The target was a winged helix-turn-helix domain-containing protein: MSTNTKNQTNRILRYLRSGRGITPMSALTRFKCMRLAARIEELRDAGIRIHSRMMNRGGKRFACYSLA

The starting binder was a nanobody (VHH), numbered sequentially along its chain: QVQLQESGGGLVQPGGSLRLSCAASGFRVKYFTVGWFRQAPGKEREFVAASDEVVRSTNYADSVKGRFTISTDNAKNTVYLQMNSLNSGDTAVYYCAADQSLTVPSPDEKDYKYWGQGTQVTVSS

Computed backbone of the complex, before any changes:
Amino acid sequence: MSTNTKNQTNRILRYLRSGRGITPMSALTRFKCMRLAARIEELRDAGIRIHSRMMNRGGKRFACYSLA
Amino acid sequence: QVQLQESGGGLVQPGGSLRLSCAASGFRVKYFTVGWFRQAPGKEREFVAASDEVVRSTNYADSVKGRFTISTDNAKNTVYLQMNSLNSGDTAVYYCAADQSLTVPSPDEKDYKYWGQGTQVTVSS
Repeated sequence: MSTNTKNQTNRILRYLRSGRGITPMSALTRFKCMRLAARIEELRDAGIRIHSRMMNRGGKRFACYSLA
Repeated sequence: QVQLQESGGGLVQPGGSLRLSCAASGFRVKYFTVGWFRQAPGKEREFVAASDEVVRSTNYADSVKGRFTISTDNAKNTVYLQMNSLNSGDTAVYYCAADQSLTVPSPDEKDYKYWGQGTQVTVSS
């Protein structure tokens, strides 16, 4: 795992700890993370409990992740 | 399943040193707040120390500052509490605790979801 990817994972986790959910678009705009699902999988593999909810906006479906 | 296992407790003379270990399974300590609490006979459980690498922060109770050091070995998935200059007031059962959702290394035991079984530290005269 590269240092840049590891920094994204920590920043995403800090964001989730504030009580907010994260989506692929907000991960991209806030953290330049193009593969949010991969970062979430890393956190889940590390034992972090993360809830996912499917959202629908403008006819597009995407996940929103939050701490469980 | 999340588990925390403390070890390293025992009998030590005043002024002595002891290192406690908290081995974690089911989660990576690098992504959790991990802390130490202690409970002396007849007293409420009290905060000792906590650390959190995600927020790069460490917190110590005033009574242990300068004497105790919390540290982490991520390769062994283990958190340590190095205890120096021990005195009779440090006699207690020491508990390891962890949580995934804290924004700071909290001194409040109610903020921690996961707990170990405890290890006894006795400082005898």

All structures and binding outcomes described here came from computation, not from experiment.

In round 1, the nanobody replacement Q100E in CDR3 was predicted to diminish binding greatly. Q100 had lain against target I48 and R49, hydrogen bonding to the R49 backbone and, through its own backbone, to target R17. The variant could not be placed reliably. Glutamate might seem suited to nearby arginines, but it lacks glutamine's amide donor, which the bond to R49 probably required.

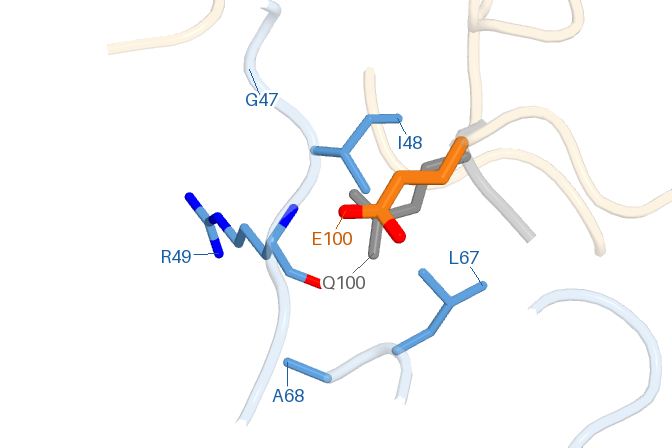
Q100E overlaid on the starting pose, with the old side chain gray, the new one orange and target residues, including I48 and R49, blue. Throughout, dashed lines are the polar contacts of just the one model drawn; a bond that most other predictions lack is treated as absent in the text.

Round 2 introduced Y31G+F32N in CDR1 and was far inferior by the score to the template, the best design so far. Y31 had covered a largely hydrophobic target patch of T9, L13, L43, A46 and I48, while F32 rested on target G47 and I48. No dependable pose remained, plausibly because both rings were gone, though their contributions could not be separated.

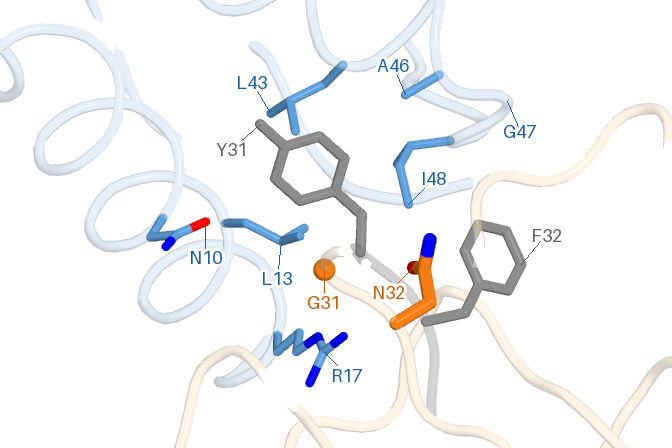
Y31G+F32N overlaid near target L13, L43, A46, G47 and I48.

V54D+S101M, in round 3, gave a much poorer predicted binder. V54 in CDR2 had contacted target L13, R14 and R17, whereas S101 in CDR3 only grazed target R17 and L67. The variant's placement was uncertain. Burying a charge against L13 may have been costly, but the bulkier methionine could also have interfered.

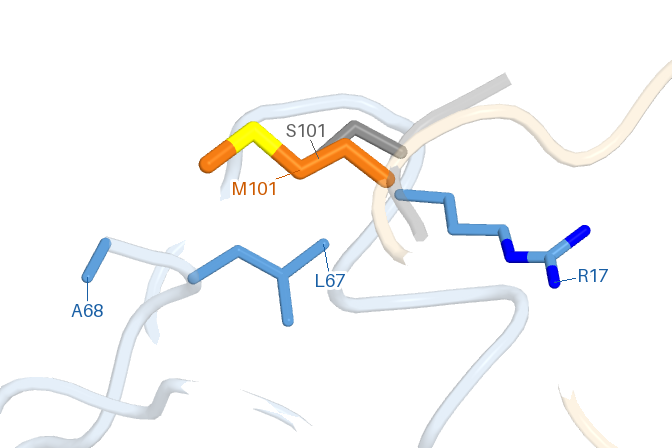
S101M overlaid beside target R17, L67 and A68.

In round 4, D52Q in CDR2 was computed to be strongly unfavorable. D52 had formed a salt bridge with target R17, and with neutral glutamine no convincing complex emerged. The charge pair therefore appeared to be an anchor.

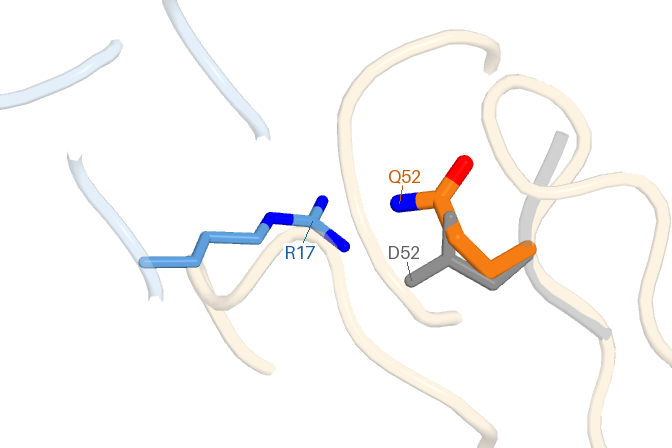
D52Q overlaid next to target R17.

Round 5 tested F32V, which was far inferior by the score. The nanobody adopted a different pose, in which V32 merely brushed target R17 instead of sitting on target G47 and I48. Valine is hydrophobic but was probably too short to stand in for the ring.

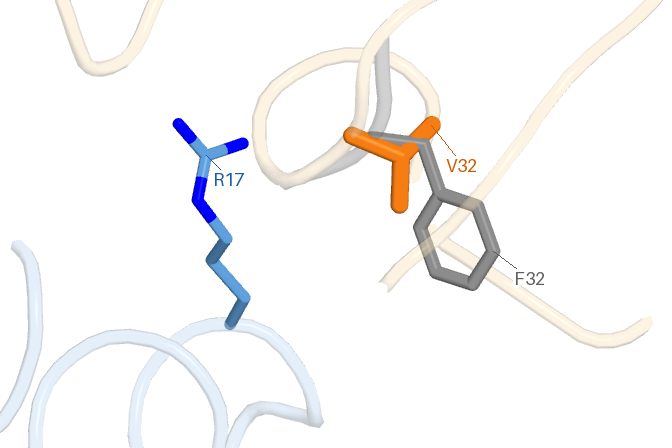
F32V and target R17 in the variant's pose.

The CDR1 pair R28G+F32W was predicted to diminish binding in round 6. R28 had leaned on target A46 and shared a backbone-to-backbone hydrogen bond with it. In the altered pose, G28 made no lasting contact, and W32 hydrogen bonded to the backbone of target R17. Either glycine's flexibility or tryptophan's bulk could have unsettled the loop.

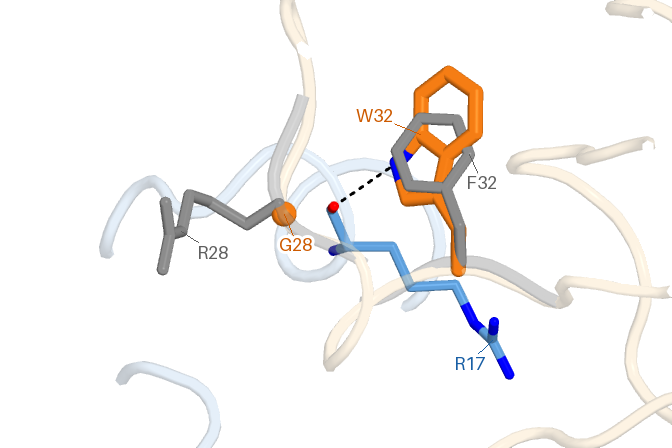
R28G+F32W and target R17 in the variant's pose.

Round 7 made F32W alone and also yielded a poorer predicted binder. W32 traded target G47 and I48 for packing against target R17 and a hydrogen bond to its backbone. Binder K113 no longer lay near the like-charged target R49, but this did not compensate. With both a smaller and a larger residue scoring lower, phenylalanine seemed well matched in shape.

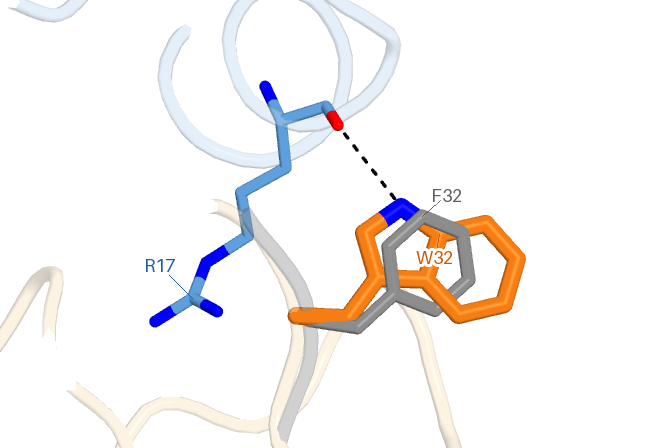
F32W beside target R17 in the variant's pose.

In round 8, V54Q+V55Y+Y114Q was computed to be highly unfavorable. The two CDR2 valines had sat on the target helix, V54 at L13, R14 and R17 and V55 at R14, while Y114 in CDR3 scarcely reached target R49. No reliable pose was found. Larger, more polar residues may have fitted that helix poorly, although no replacement was isolated.

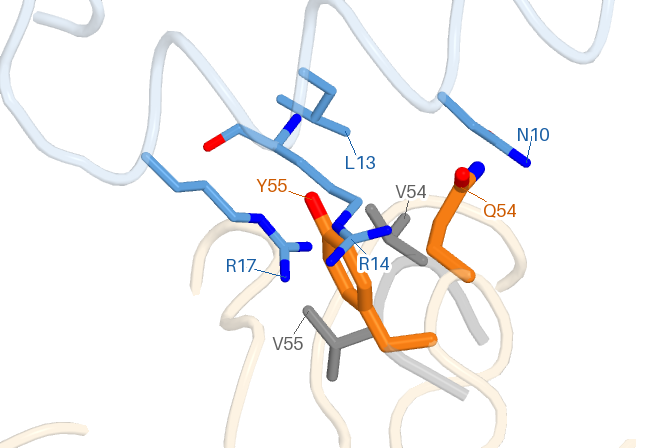
V54Q+V55Y overlaid near target N10, L13, R14 and R17.

Round 9 combined R56D in CDR2 with L102N in CDR3, and the pair was predicted to diminish binding sharply. R56 had no persistent target contact, and L102 bonded to target R17 through its backbone, which asparagine could also supply. These contacts did not explain why the variant lacked a credible pose.

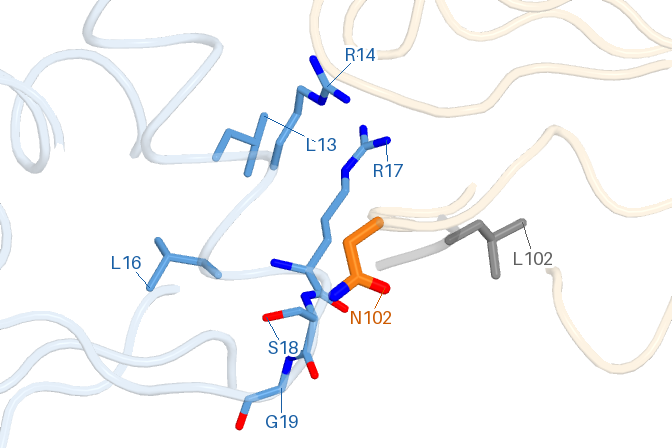
L102N overlaid near target L16, R17, S18 and G19.

In round 10, F27L+V55I was superior by the score. L27 in CDR1, like the phenylalanine before it, only skimmed target A46 and G47. I55 kept the contact with target R14, and binder K113 gained packing against target R49. Isoleucine's extra carbon may have better covered the aliphatic stem of R14, but neither replacement could be credited alone. Both entered the template.

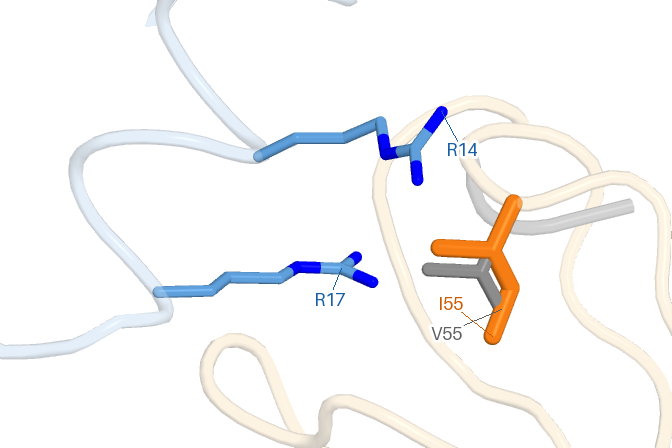
V55I with target R14 and R17.

R28W, in round 11, was predicted to boost binding and was carried forward. W28 retained both the backbone hydrogen bond and the packing with target A46, so the contacts did not account for the gain. The indole may have offered more nonpolar surface, or shedding a positive charge may have helped against this basic target.

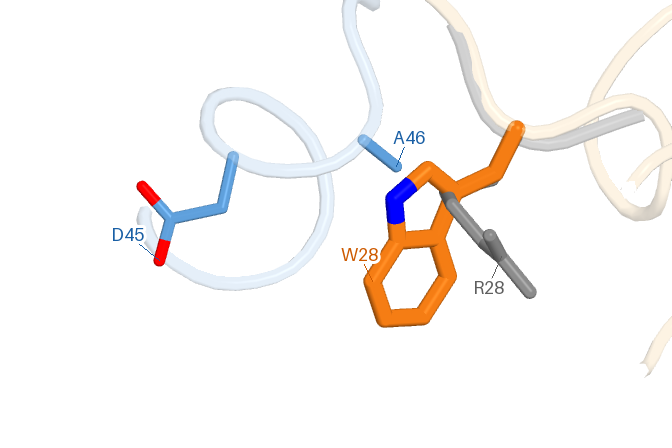
R28W with target D45 and A46.

Round 12 repeated Q100E on the updated template and produced a far poorer predicted binder. Q100 had still linked target R17, I48 and R49, and glutamate again left the complex without a trustworthy pose. This reinforced the inference that the site needed a hydrogen bond donor.

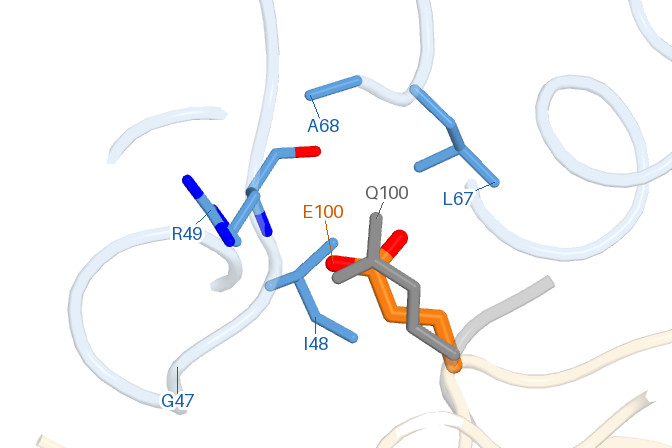
Q100E overlaid on the template's pose near target G47, I48 and R49.

In round 13, D52E was computed to be strongly unfavorable. The salt bridge to target R17 survived, but binder V54 lost its packing against target L13 and R17 and its backbone hydrogen bond to target R14. One additional methylene apparently displaced CDR2 from the helix, suggesting that length mattered as well as charge.

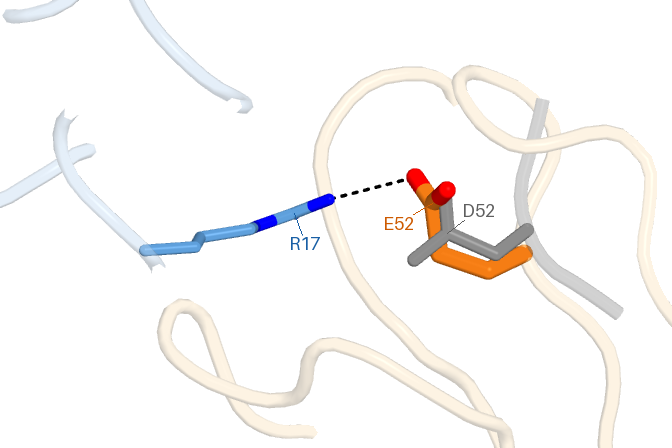
D52E with target R17.

Y31W+S101V+Y114I proved far inferior by the score in round 14. Y31 had occupied the target's hydrophobic patch, whereas S101 and Y114 made only glancing contacts. The variant could not be positioned with confidence. An indole too large for the tyrosine site was a plausible cause, though the two CDR3 replacements could not be excluded.

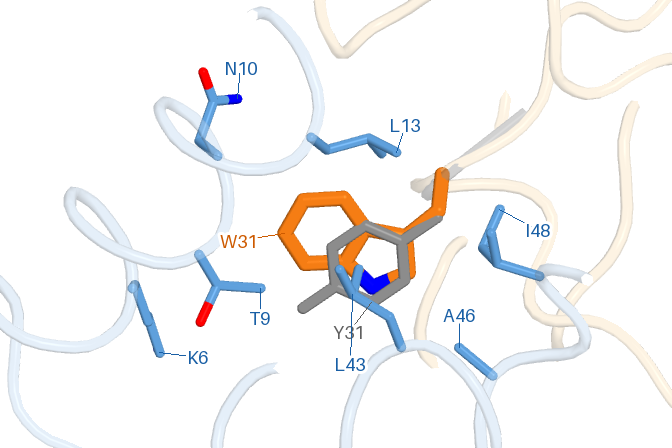
Y31W among target K6, T9, L13, L43, A46 and I48.

Round 15 applied F32L+S101D, which was predicted to diminish binding severely. It removed the ring from target G47 and I48 and put a carboxylate where serine had lightly touched target R17 and L67. No well-defined complex resulted. This agreed with a preference for phenylalanine at position 32, although the aspartate may have contributed.

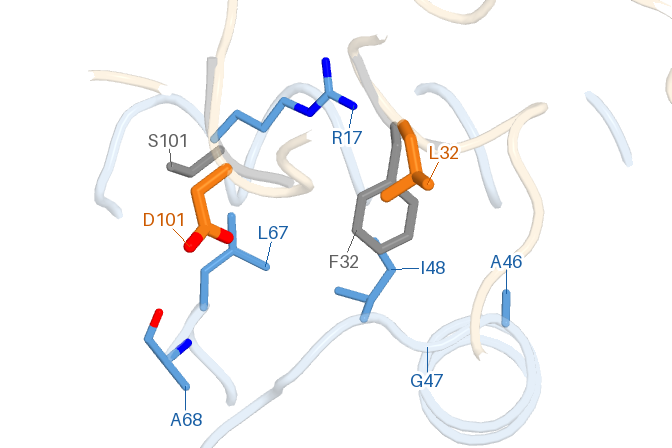
F32L+S101D overlaid near target R17, G47, I48 and L67.

In round 16, the CDR3 replacements S101G+L102N+T103A made a poorer predicted binder. G101 stayed marginally in touch with target R17 and N102 preserved the backbone hydrogen bond to it, but A103 lost the packing that threonine had provided there. That loss, or a more flexible loop, could explain the decline. L102N was evidently compatible with a defined pose, at least in this setting.

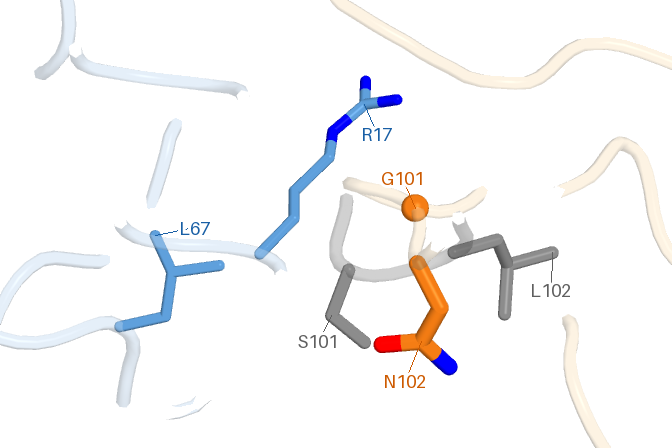
S101G+L102N with target R17 and L67.

D52Y was computed to be very unfavorable in round 17. A bulky neutral ring replaced the salt-bridge partner of target R17, and no reliable arrangement was obtained. Tyrosine can stack on arginine, but this site seemed to require a short acid.

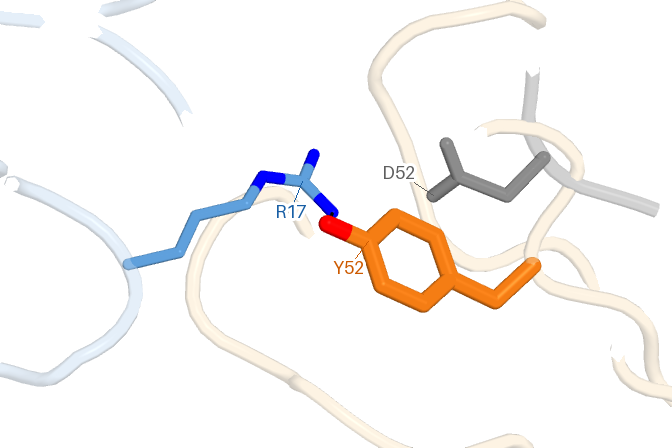
D52Y with target R17.

Round 18, T33S+D52L, was markedly inferior by the score. T33 in CDR1 had made only faint contact with target R17, whereas D52 had paired with its charge. The pose became uncertain. Given the single replacements at position 52, leucine was the likelier cause, though it was not tested alone.

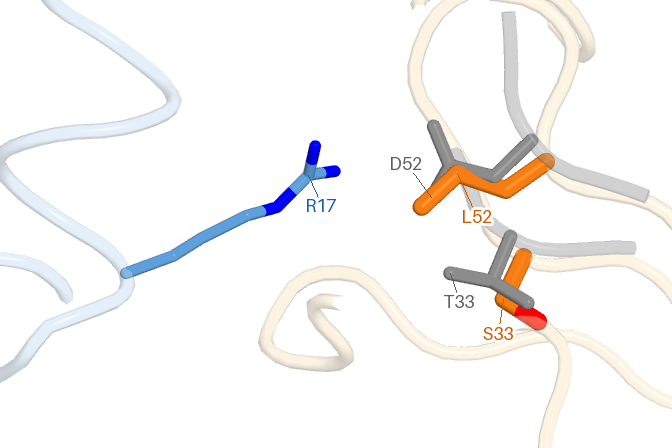
T33S+D52L with target R17.

In round 19, W28R+K30S+K113Y was computed to be favorable and became the template. Restored R28 held the same contacts with target A46. S30 in CDR1 lightly touched target K6, where K30 had made no steady contact, and Y113 in CDR3 lay against target R49 without lysine's like charge. Binder Y31 gained packing and a hydrogen bond with target K6, and binder Y114 gained a hydrogen bond to target R49. Removing lysines near basic target residues probably helped, but the individual effects, including that of the reversion, were unresolved.

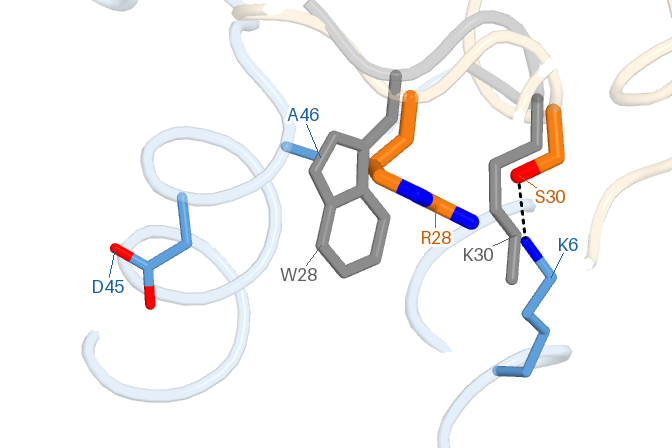
W28R+K30S with target K6, D45 and A46.

The round 19 design was the best overall and a far better predicted binder than the start. It carried F27L+K30S+V55I+K113Y: QVQLQESGGGLVQPGGSLRLSCAASGLRVSYFTVGWFRQAPGKEREFVAASDEVIRSTNYADSVKGRFTISTDNAKNTVYLQMNSLNSGDTAVYYCAADQSLTVPSPDEKDYYYWGQGTQVTVSS

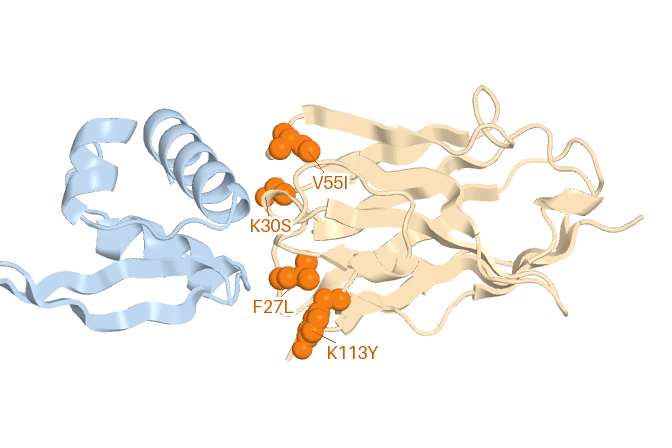
The whole final complex, with the target pale blue, the binder pale orange and side chains that differ from the start as orange spheres.

Overall, the predictions favored a binder that surrounded target R17 and covered the neighboring hydrophobic patch. R17 was held by a short acid, binder D52, by backbone hydrogen bonds from Y31, Q100 and L102, and by packing from T103. The patch was best served by tyrosine at binder position 31 and phenylalanine at 32, and the helix around target L13 and R14 by branched aliphatic residues at 54 and 55. Target R49 was suited by a neutral amide at binder position 100 and tyrosines at 113 and 114, while position 28 kept its backbone bond to target A46 with either arginine or tryptophan. The predictions argued against changing the charge or length of D52, placing an acid at 100 or resizing F32. Less directly, the combined replacements also argued against altering Y31, putting polar residues at 54 and leaving lysines near target K6 and R49.